Mutating an antibody Fv against a GntR-type helix-turn-helix protein

The starting design is an antibody Fv that sits across the acidic N-terminal loop and a nearby helix-loop-helix stretch of an HTH GntR-type domain-containing protein from Actinomycetes. All structures and binding effects here are inferred by computation, and none has been measured.

Target sequence: MDIDIDPDSSTAPFDQLRLQIIEQVRSGQLIAGTKIPTVRALAVEVGLAPNTVAKAYRELGEQGVIETRGKQGTFIASGGDPIRAGAEKAATGYVHELRKLGVSDEEILGFVQSALRGAE

Starting design: VH: QVQLVQSGGGVVQPRRSLRLSCAASGFTPHFLFDHWVRQAPGKGLEWVAVIRYRGTKKYYADSVKGRFTVSRDNSKNTLYLQMNSLRAEDTSVYYCARYTLEEDPDTGEDVKSVTWGQGTLVTVSS VL: QPVLTQPPSASGSPGQRVTISCSGSSSNIGSSSVNWYQQLPGTAPKLLIYSNTKRPSGVPDRFSGSKSGTSASLAISGLQSEDEAVYYCAAKESSSIFARVFGGGTKLTVL

The predicted pose of the binder on its target:
């Protein structure tokens, strides 16, 4: 696991660690079922205090990105891509709201396509 | 608490090589990276190189790229700067510096720390 | 040439307040925090301010830092003769999380 902490960033070190793990999960560098280092081992590897790593792992666990399997260690969770989960929730909400307004499924797709072109 | 003790400087002819050492005395279980910084006589500080603790990433100033190599032996807790193809403009006091994040025991927040070595003079003269 | 621009000198009388400026760009000061170093004559630099405004343990509270946009400032109030030193600002270069850049240094003279 390749983690780079910038002490001069405005982002707190535990957040830098957390976000980099999320990005490696999202990009496929860390796949579901991958075993990740212990808090102590990762703290030594990246040069952070153990409490900082523990905070990041706690938040990742609460977000469903990682899971503890007791004495076997800590692993990337099978539904551990929070960007994917958040995107699915947003898409479901969008479809639901537009159907309530009477928008057709074809128009629902069209509005997304127009928004993507505008966001470029 | 940690001291960086430097060695390896001296007078050398142009196009020759030197290796600088920076040994940490004391225990530093957690640090992010080490730098080399130089200061020409009567001039300001110039960043030279950086290496991550694990030695996986290294960056160099353009003025030394291809000539200088930073490295680290973690078993000896020692940072090195191999300086090849030395030029007169490399004449400087060379400092090593270590960046750490430590936890404030009262607040639990990360505190930045930078420890500097005492400096080593390198003179490149014909 | 130093990447960050500082005035080459500054002066003040004991008890006065002096400020030292540091100008950079969006690629360094504009995107990262600023550190300040004090270098007493004949010694290695010492960290004086980190994260724009924070003082390490042992640094008196008469030293203060600030950052606005692409510029940073070091203020020294209650100036003392022991403050006579060269002061450097430093920041990271945005093309690398490891590379650092320094100002040219400001020689402070206490009159």
């Amino acid at each position: 696991m390749d983690i780079d902490i910038d002490p001069d960033s405005s982002t707190a070190p535990f957040d830098q660690l957390r976000l980099q793990i999320i990005e490696q999960v999202r990009s496929g560098q860390l796949i579901a079922g991958t075993k990740i280092p212990t808090v102590r081992a990762l703290a030594v590897e990246v040069g952070l205090a153990p409490n900082t790593v523990a905070k990041a792992y706690r938040e990742l666990g609460e977000q469903g990105v990682i899971e503890t399997r007791g004495k076997q260690g800590t692993f990337i969770a099978s539904g551990g891509d929070p960007i994917r989960a958040g995107a699915e929730k947003a898409a479901t909400g969008y479809v639901h709201e537009l159907r309530k307004l009477g928008v057709s499924d074809e128009e629902i797709l069209g509005f997304v396509q127009s928004a993507l072109r505008g966001a470029e | 608490q940690v001291q960086l003790v430097q060695s390896g400087g001296g007078v050398v002819q142009p196009r020759r090589s030197l290796r600088l050492s920076c040994a940490a005395s004391g225990f530093t279980p957690h640090f992010l990276f080490d730098h080399w910084v130089r200061q020409a006589p009567g001039k300001g500080l110039e960043w030279v190189a950086v290496i991550r603790y694990r030695g996986t990433k290294k960056y160099y100033a353009d003025s030394v790229k291809g000539r200088f190599t930073v490295s680290r032996d973690n078993s000896k807790n020692t940072l090195y700067l191999q300086m090849n193809s030395l030029r007169a403009e490399d004449t400087s006091v060379y400092y090593c510096a270590r960046y750490t994040l430590e936890e404030d025991p009262d607040t639990g927040e990360d505190v930045k720390s930078v420890t500097w070595g005492q400096g080593t003079l390198v003179t490149v003269s014909s | 040439q130093p990447v960050l621009t500082q005035p080459p000198s500054a002066s003040g009388s004991p008890g006065q307040r002096v400020t030292i400026s540091c100008s950079g760009s969006s690629s360094n000061i504009g995107s990262s925090s600023v550190n300040w170093y004090q270098q007493l004559p004949g010694t290695a630099p010492k960290l004086l301010i980190y994260s724009n405004t924070k003082r390490p343990s042992g640094v008196p509270d008469r030293f203060s830092g600030s950052k606005s946009g692409t510029s940073a400032s070091l203020a020294i109030s209650g100036l003392q003769s022991e403050d006579e030193a060269v002061y450097y600002c430093a920041a990271k270069e945005s093309s690398s999380i490891f590379a650092r850049v320094f100002g040219g240094g400001t020689k402070l003279t206490v009159l």

Numbering runs sequentially along each chain, without an antibody numbering scheme. Heavy Arg52 and Lys57 form salt bridges with target Asp2 and Asp4, while light Lys92, light Arg100 and heavy Lys112 cover target Asp6 and Asp8 between them. Heavy Leu32, Phe33 and Leu101 gather around target Pro7, and heavy His30 lies along the target loop leading to Pro50. Each round is compared with the reference, meaning the best design so far.

1. Heavy Phe31 to Tyr, light Ser33 to Asp and light Phe98 to Val make predicted binding weaker. Light Asp33 keeps the backbone-to-backbone hydrogen bond with target Asp8 but loses serine's additional bond, and it puts one negative charge beside another. Light Val98 no longer reaches target Asp4, and heavy Tyr31 finds no steady partner. Either light-chain mutation could plausibly explain the loss.

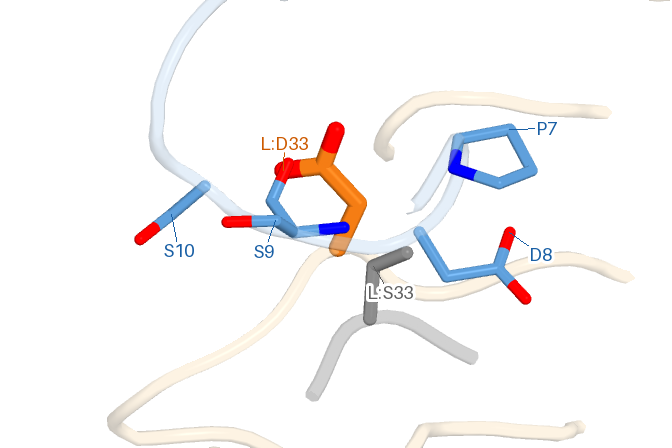
Light Ser33 to Asp beside target Pro7, Asp8, Ser9 and Ser10, with the old side chain gray, the new one orange and target residues blue. Each close-up shows one of several predicted models, with close polar atoms joined by dashes; some don't hold up in repeat predictions, and the text doesn't count them.

2. With heavy Leu32 to Asn and heavy Asp110 to Glu, predicted binding is far weaker. The model cannot place this variant reliably, so only the old contacts offer clues. Heavy Leu32 rests against target Ile5, Pro7 and Gly47, a nonpolar patch that probably suits an amide poorly. Lengthening heavy Asp110 might also upset its hydrogen bond to target Thr52.

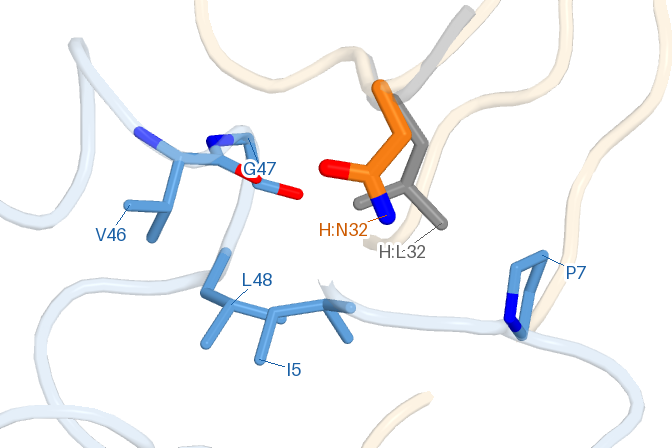
Heavy Leu32 to Asn, with target Ile5, Pro7, Val46, Gly47 and Leu48.

3. Combining heavy Leu32 to Gln, Tyr53 to Arg and Arg54 to Tyr is computed to be unfavorable. Again no trustworthy pose emerges. Glutamine brings a polar group to the same nonpolar patch, while the other mutations alter a light touch on target Val44 and Glu45 and the arginine's packing against Glu45. Their effects cannot be separated.

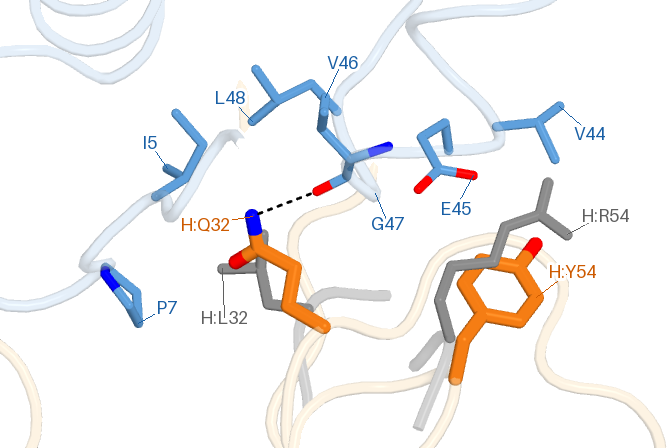
Heavy Leu32 to Gln and Arg54 to Tyr, with target Ile5, Pro7 and Val44 through Leu48.

4. The variant with heavy Phe33 to Leu and heavy Leu101 to Pro is expected to be a much weaker binder. Its position on the target is uncertain. Both original residues contact target Pro7, and heavy Leu101 also reaches target Pro13. Proline offers less reach and restricts the backbone, so it may distort CDR-H3 as well as removing packing.

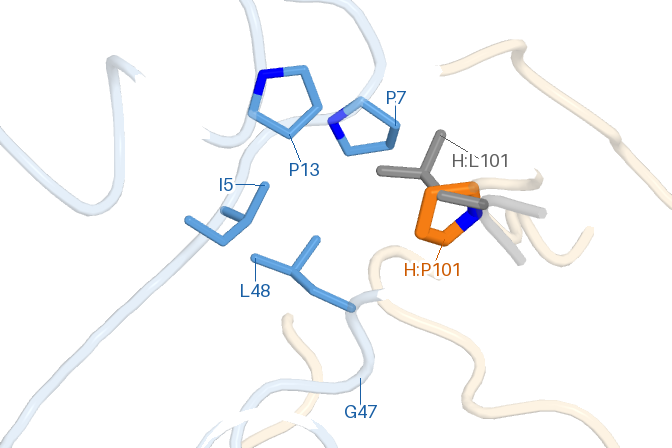
Heavy Leu101 to Pro, with target Ile5, Pro7, Pro13, Gly47 and Leu48.

5. Heavy His30 to Tyr, Phe33 to Ser and Arg54 to Glu leave predicted binding about the same, and the reference stays. Heavy Tyr30 picks up target Val44 and Ala49 but gives up Ala43 and the hydrogen bond to the Leu48 backbone. Heavy Ser33 loses target Pro7, and heavy Glu54 only grazes target Glu45. Gains and losses may cancel, but the ring at heavy 33 appears dispensable in this combination.

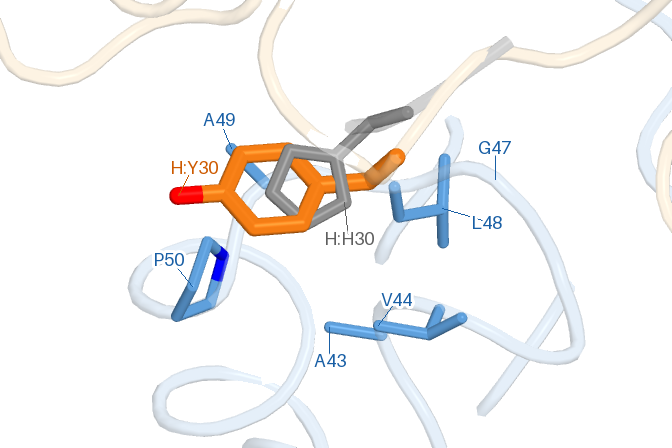
Heavy His30 to Tyr, with target Ala43, Val44 and Gly47 through Pro50.

6. Heavy Leu32 to Asp with heavy Arg54 to Pro is computed to be strongly unfavorable. No dependable complex is predicted. Burying a carboxylate against target Ile5 and Pro7 should be costly, and proline could strain CDR-H2. Asn, Gln and Asp at heavy 32 all accompany weaker predictions, suggesting a need for a hydrophobic residue, although none is tested alone.

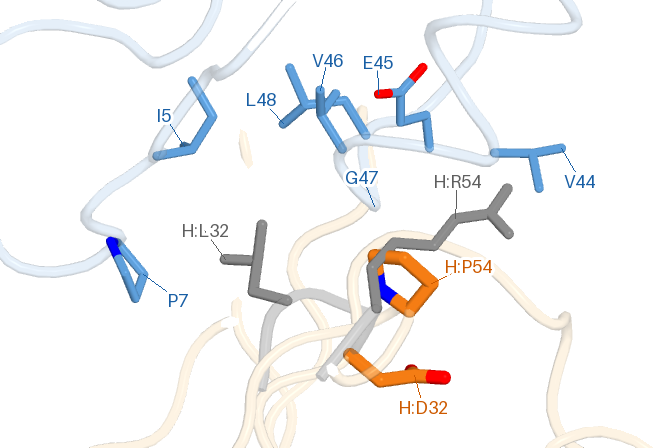
Heavy Leu32 to Asp and Arg54 to Pro, overlaid on the reference pose, with target Ile5, Pro7 and Val44 through Leu48.

7. Predicted binding is weaker with heavy Phe31 to Ile, heavy Asp110 to Arg and light Phe98 to Leu. The new contacts are unknown because the pose is unreliable. A long, positive arginine may fit badly where heavy Asp110 meets target Pro13 and Thr52, and leucine may not reproduce the light-chain ring's contact with target Asp4.

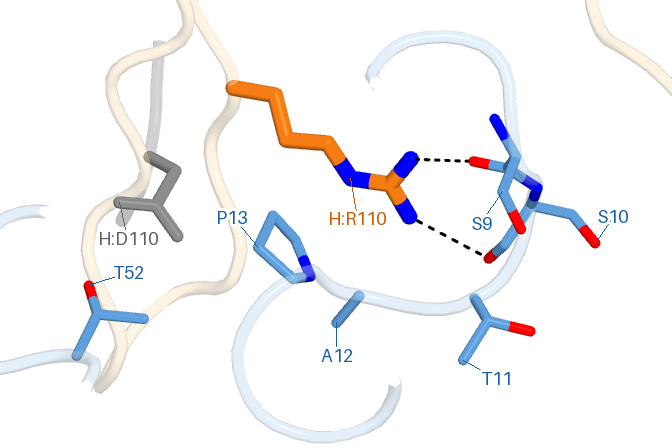
Heavy Asp110 to Arg, with target Ser9 through Pro13 and Thr52.

8. Heavy Leu101 to Thr plus light Asn35 to His gives what is expected to be a far weaker binder. The model settles on no convincing arrangement. Threonine is shorter and more polar than leucine and probably struggles to span target Pro7 and Pro13. Light Asn35 only brushes target Asp8, though a bulkier histidine could still cause crowding.

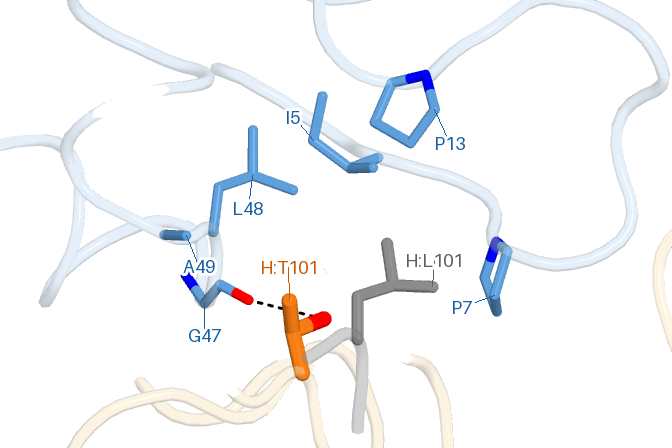
Heavy Leu101 to Thr, with target Ile5, Pro7, Pro13 and Gly47 through Ala49.

9. Pairing heavy Lys57 to Arg with light Arg100 to Met makes predicted binding much weaker. The docking is too uncertain to read contacts from. Heavy Arg57 preserves the charge facing target Asp2 and Asp4, whereas methionine cannot replace the salt bridges from light Arg100 to target Asp6 and Asp8. That lost charge is the likelier cause.

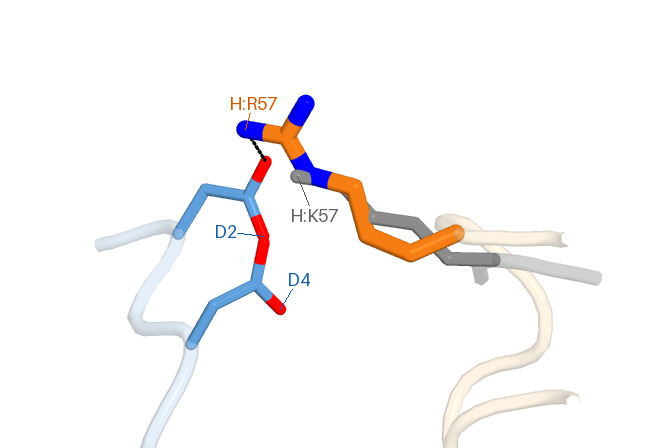
Heavy Lys57 to Arg, with target Asp2 and Asp4.

10. Heavy Lys112 to Pro and light Phe98 to Lys are together computed to be unfavorable. Light Lys98 trades packing on target Asp4 for a salt bridge to it, while heavy Pro112 loses both the contact with target Pro7 and the bridge to Asp8. Heavy Lys57 also stops packing against target Asp4. The new charge pair apparently cannot make up for these losses or for any proline strain in CDR-H3.

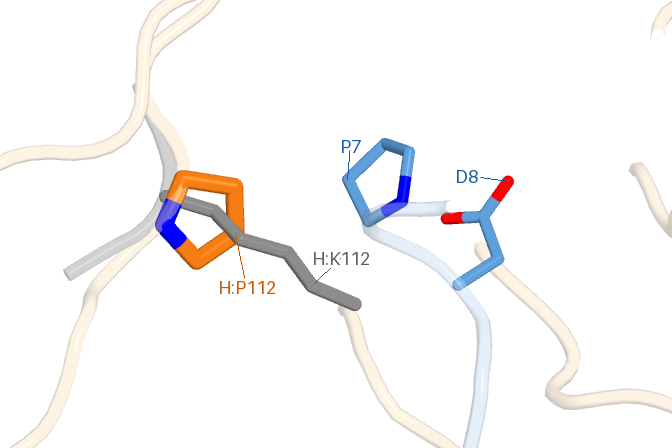
Heavy Lys112 to Pro, with target Pro7 and Asp8.

11. With light Ser33 to Tyr and light Asn35 to Lys, the design is expected to be a weaker binder. Yet light Lys35 gains a salt bridge to target Asp8, and light Tyr33 adds packing on target Ser10. Serine's extra hydrogen bond to the Asp8 backbone disappears, and the site may be crowded, but the contacts do not clearly explain the result.

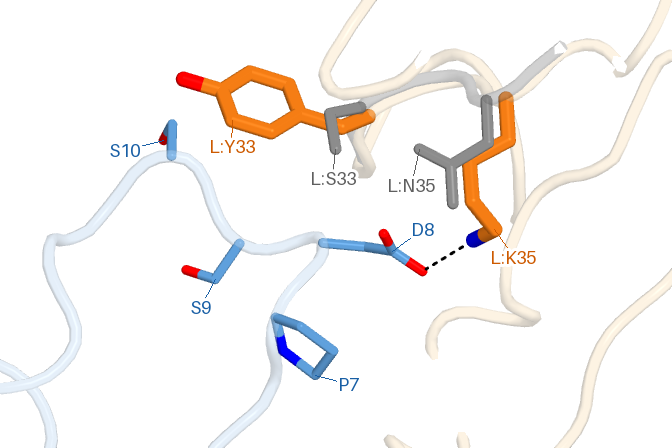
Light Ser33 to Tyr and Asn35 to Lys, with target Pro7 through Ser10.

12. Heavy His30 to Tyr and light Lys92 to Arg make predicted binding stronger, and both are carried into a new reference. Heavy Tyr30 lies against target Ala43, Val44, Leu48, Ala49 and Pro50, a nonpolar surface that plausibly rewards a larger ring despite the lost hydrogen bond. Light Arg92 retains the packing and salt bridge with target Asp6. Tyrosine also appears in the neutral round 5, so it cannot take sole credit.

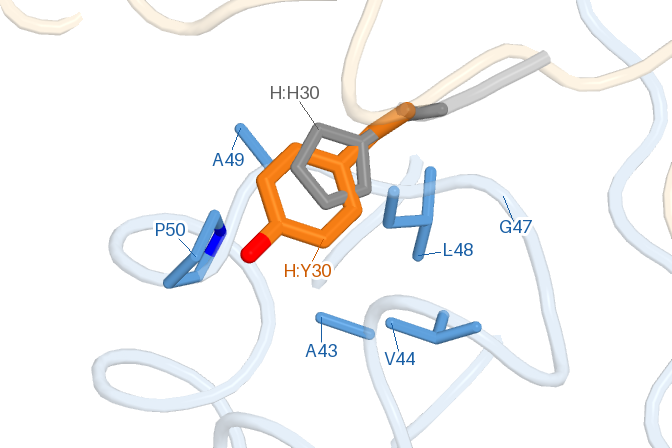
Heavy His30 to Tyr, with target Ala43, Val44 and Gly47 through Pro50.

13. Predicted binding is far weaker after heavy Phe31 to Leu and heavy Asp110 to Ser. Serine loses the contact with target Pro13. Heavy Leu31 skims target Gly47 much as phenylalanine does, but neighboring heavy Tyr30 loses target Ala43 and Val44. Heavy Phe31 may therefore help shape its loop. All replacements at heavy 31 and 110 accompany losses, though always alongside other mutations.

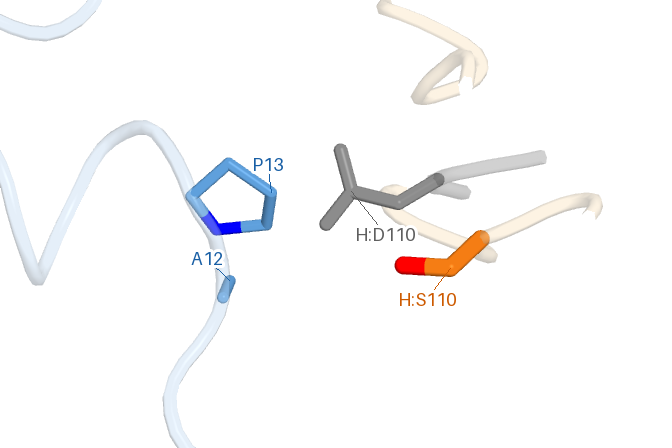
Heavy Asp110 to Ser, with target Ala12 and Pro13.

14. The combination of heavy Glu103 to Tyr, heavy Lys112 to Leu and light Ser33 to Asn is computed to be favorable and becomes the reference. Heavy Tyr103 turns a glancing contact with target Asn51 into packing. Light Asn33 keeps the backbone pairing with target Asp8 and exchanges serine's other hydrogen bonds for one to the target Ser9 backbone. Heavy Asp110 regains its bond to target Thr52. Heavy Leu112 gives up the salt bridge to target Asp8, so that bridge seems expendable here.

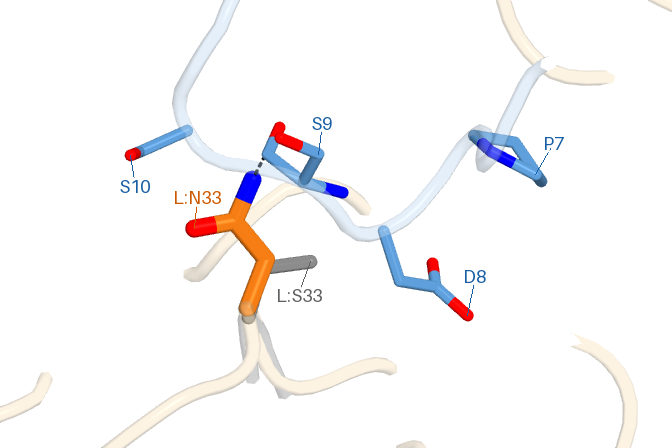
Light Ser33 to Asn, with target Pro7 through Ser10.

15. Heavy Tyr53 to Phe, Leu101 to Phe and Glu102 to Ile leave predicted binding essentially unchanged, and none is kept. Heavy Phe101 holds target Pro7 and Pro13 and adds Leu48, consistent with a site that wants a sizable hydrophobic residue. Heavy Phe53 settles against target Val44, while heavy Ile102 makes no lasting contact. Heavy Tyr30 loses target Gly47 and heavy Arg52 loses target Asp2, perhaps offsetting the added packing.

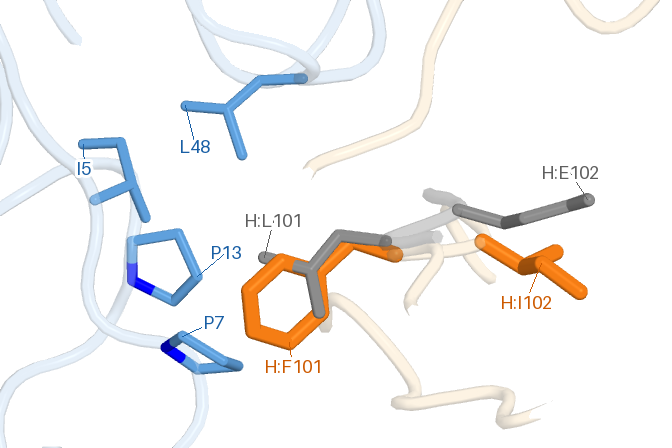
Heavy Leu101 to Phe and Glu102 to Ile, with target Ile5, Pro7, Pro13 and Leu48.

16. Heavy Tyr53 to His with heavy Arg54 to Asp is expected to give a stronger binder, and both mutations are kept. Where tyrosine only grazes target Val44, histidine packs against target Glu45 and Val46 and hydrogen bonds to the Glu45 backbone. Heavy Asp54 makes no steady contact, and heavy Arg52 loses its bridge to target Asp2. The compact, polar ring is the more plausible source of the gain, although it is not tested separately.

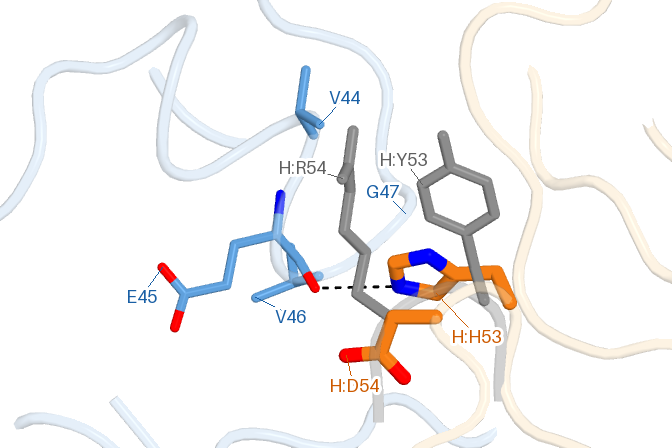
Heavy Tyr53 to His and Arg54 to Asp, with target Val44 through Gly47.

The round 16 design is the best overall, with a confidently modelled interface and far stronger predicted binding than the start. It carries heavy Tyr30, His53, Asp54, Tyr103 and Leu112, plus light Asn33 and Arg92.

Final design: VH: QVQLVQSGGGVVQPRRSLRLSCAASGFTPYFLFDHWVRQAPGKGLEWVAVIRHDGTKKYYADSVKGRFTVSRDNSKNTLYLQMNSLRAEDTSVYYCARYTLEYDPDTGEDVLSVTWGQGTLVTVSS VL: QPVLTQPPSASGSPGQRVTISCSGSSSNIGSSNVNWYQQLPGTAPKLLIYSNTKRPSGVPDRFSGSKSGTSASLAISGLQSEDEAVYYCAARESSSIFARVFGGGTKLTVL

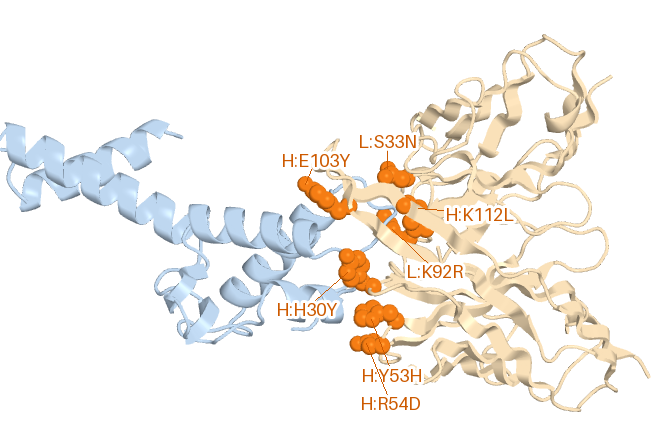
The whole final complex, with the target pale blue, the binder pale orange and side chains that differ from the start as orange spheres.

For this target, the predictions favor a hydrophobic center bordered by positive charges. Heavy Leu32 and a leucine or phenylalanine at heavy 101 cover the patch around target Ile5, Pro7 and Pro13. Heavy Arg52 and Lys57 meet the aspartates near the target's N terminus, and light Arg92 and Arg100 serve target Asp6 and Asp8, with Arg100 bridging both.

Around that center, they favor tyrosine at heavy 30 along target Gly47 to Pro50, histidine at heavy 53 by the target Glu45 backbone, tyrosine at heavy 103 on target Asn51, and a small, neutral hydrogen-bonding residue at light 33. They also favor retaining heavy Phe31, heavy Asp110 and light Phe98.

The predictions argue against polar residues at heavy 32, short side chains at heavy 101, prolines at the loop positions tried, and removing the charge at light 100. Extra lysines facing the acidic loop bring no predicted gain in the combinations tested. Because every round combines mutations, each preference for a single position remains an inference.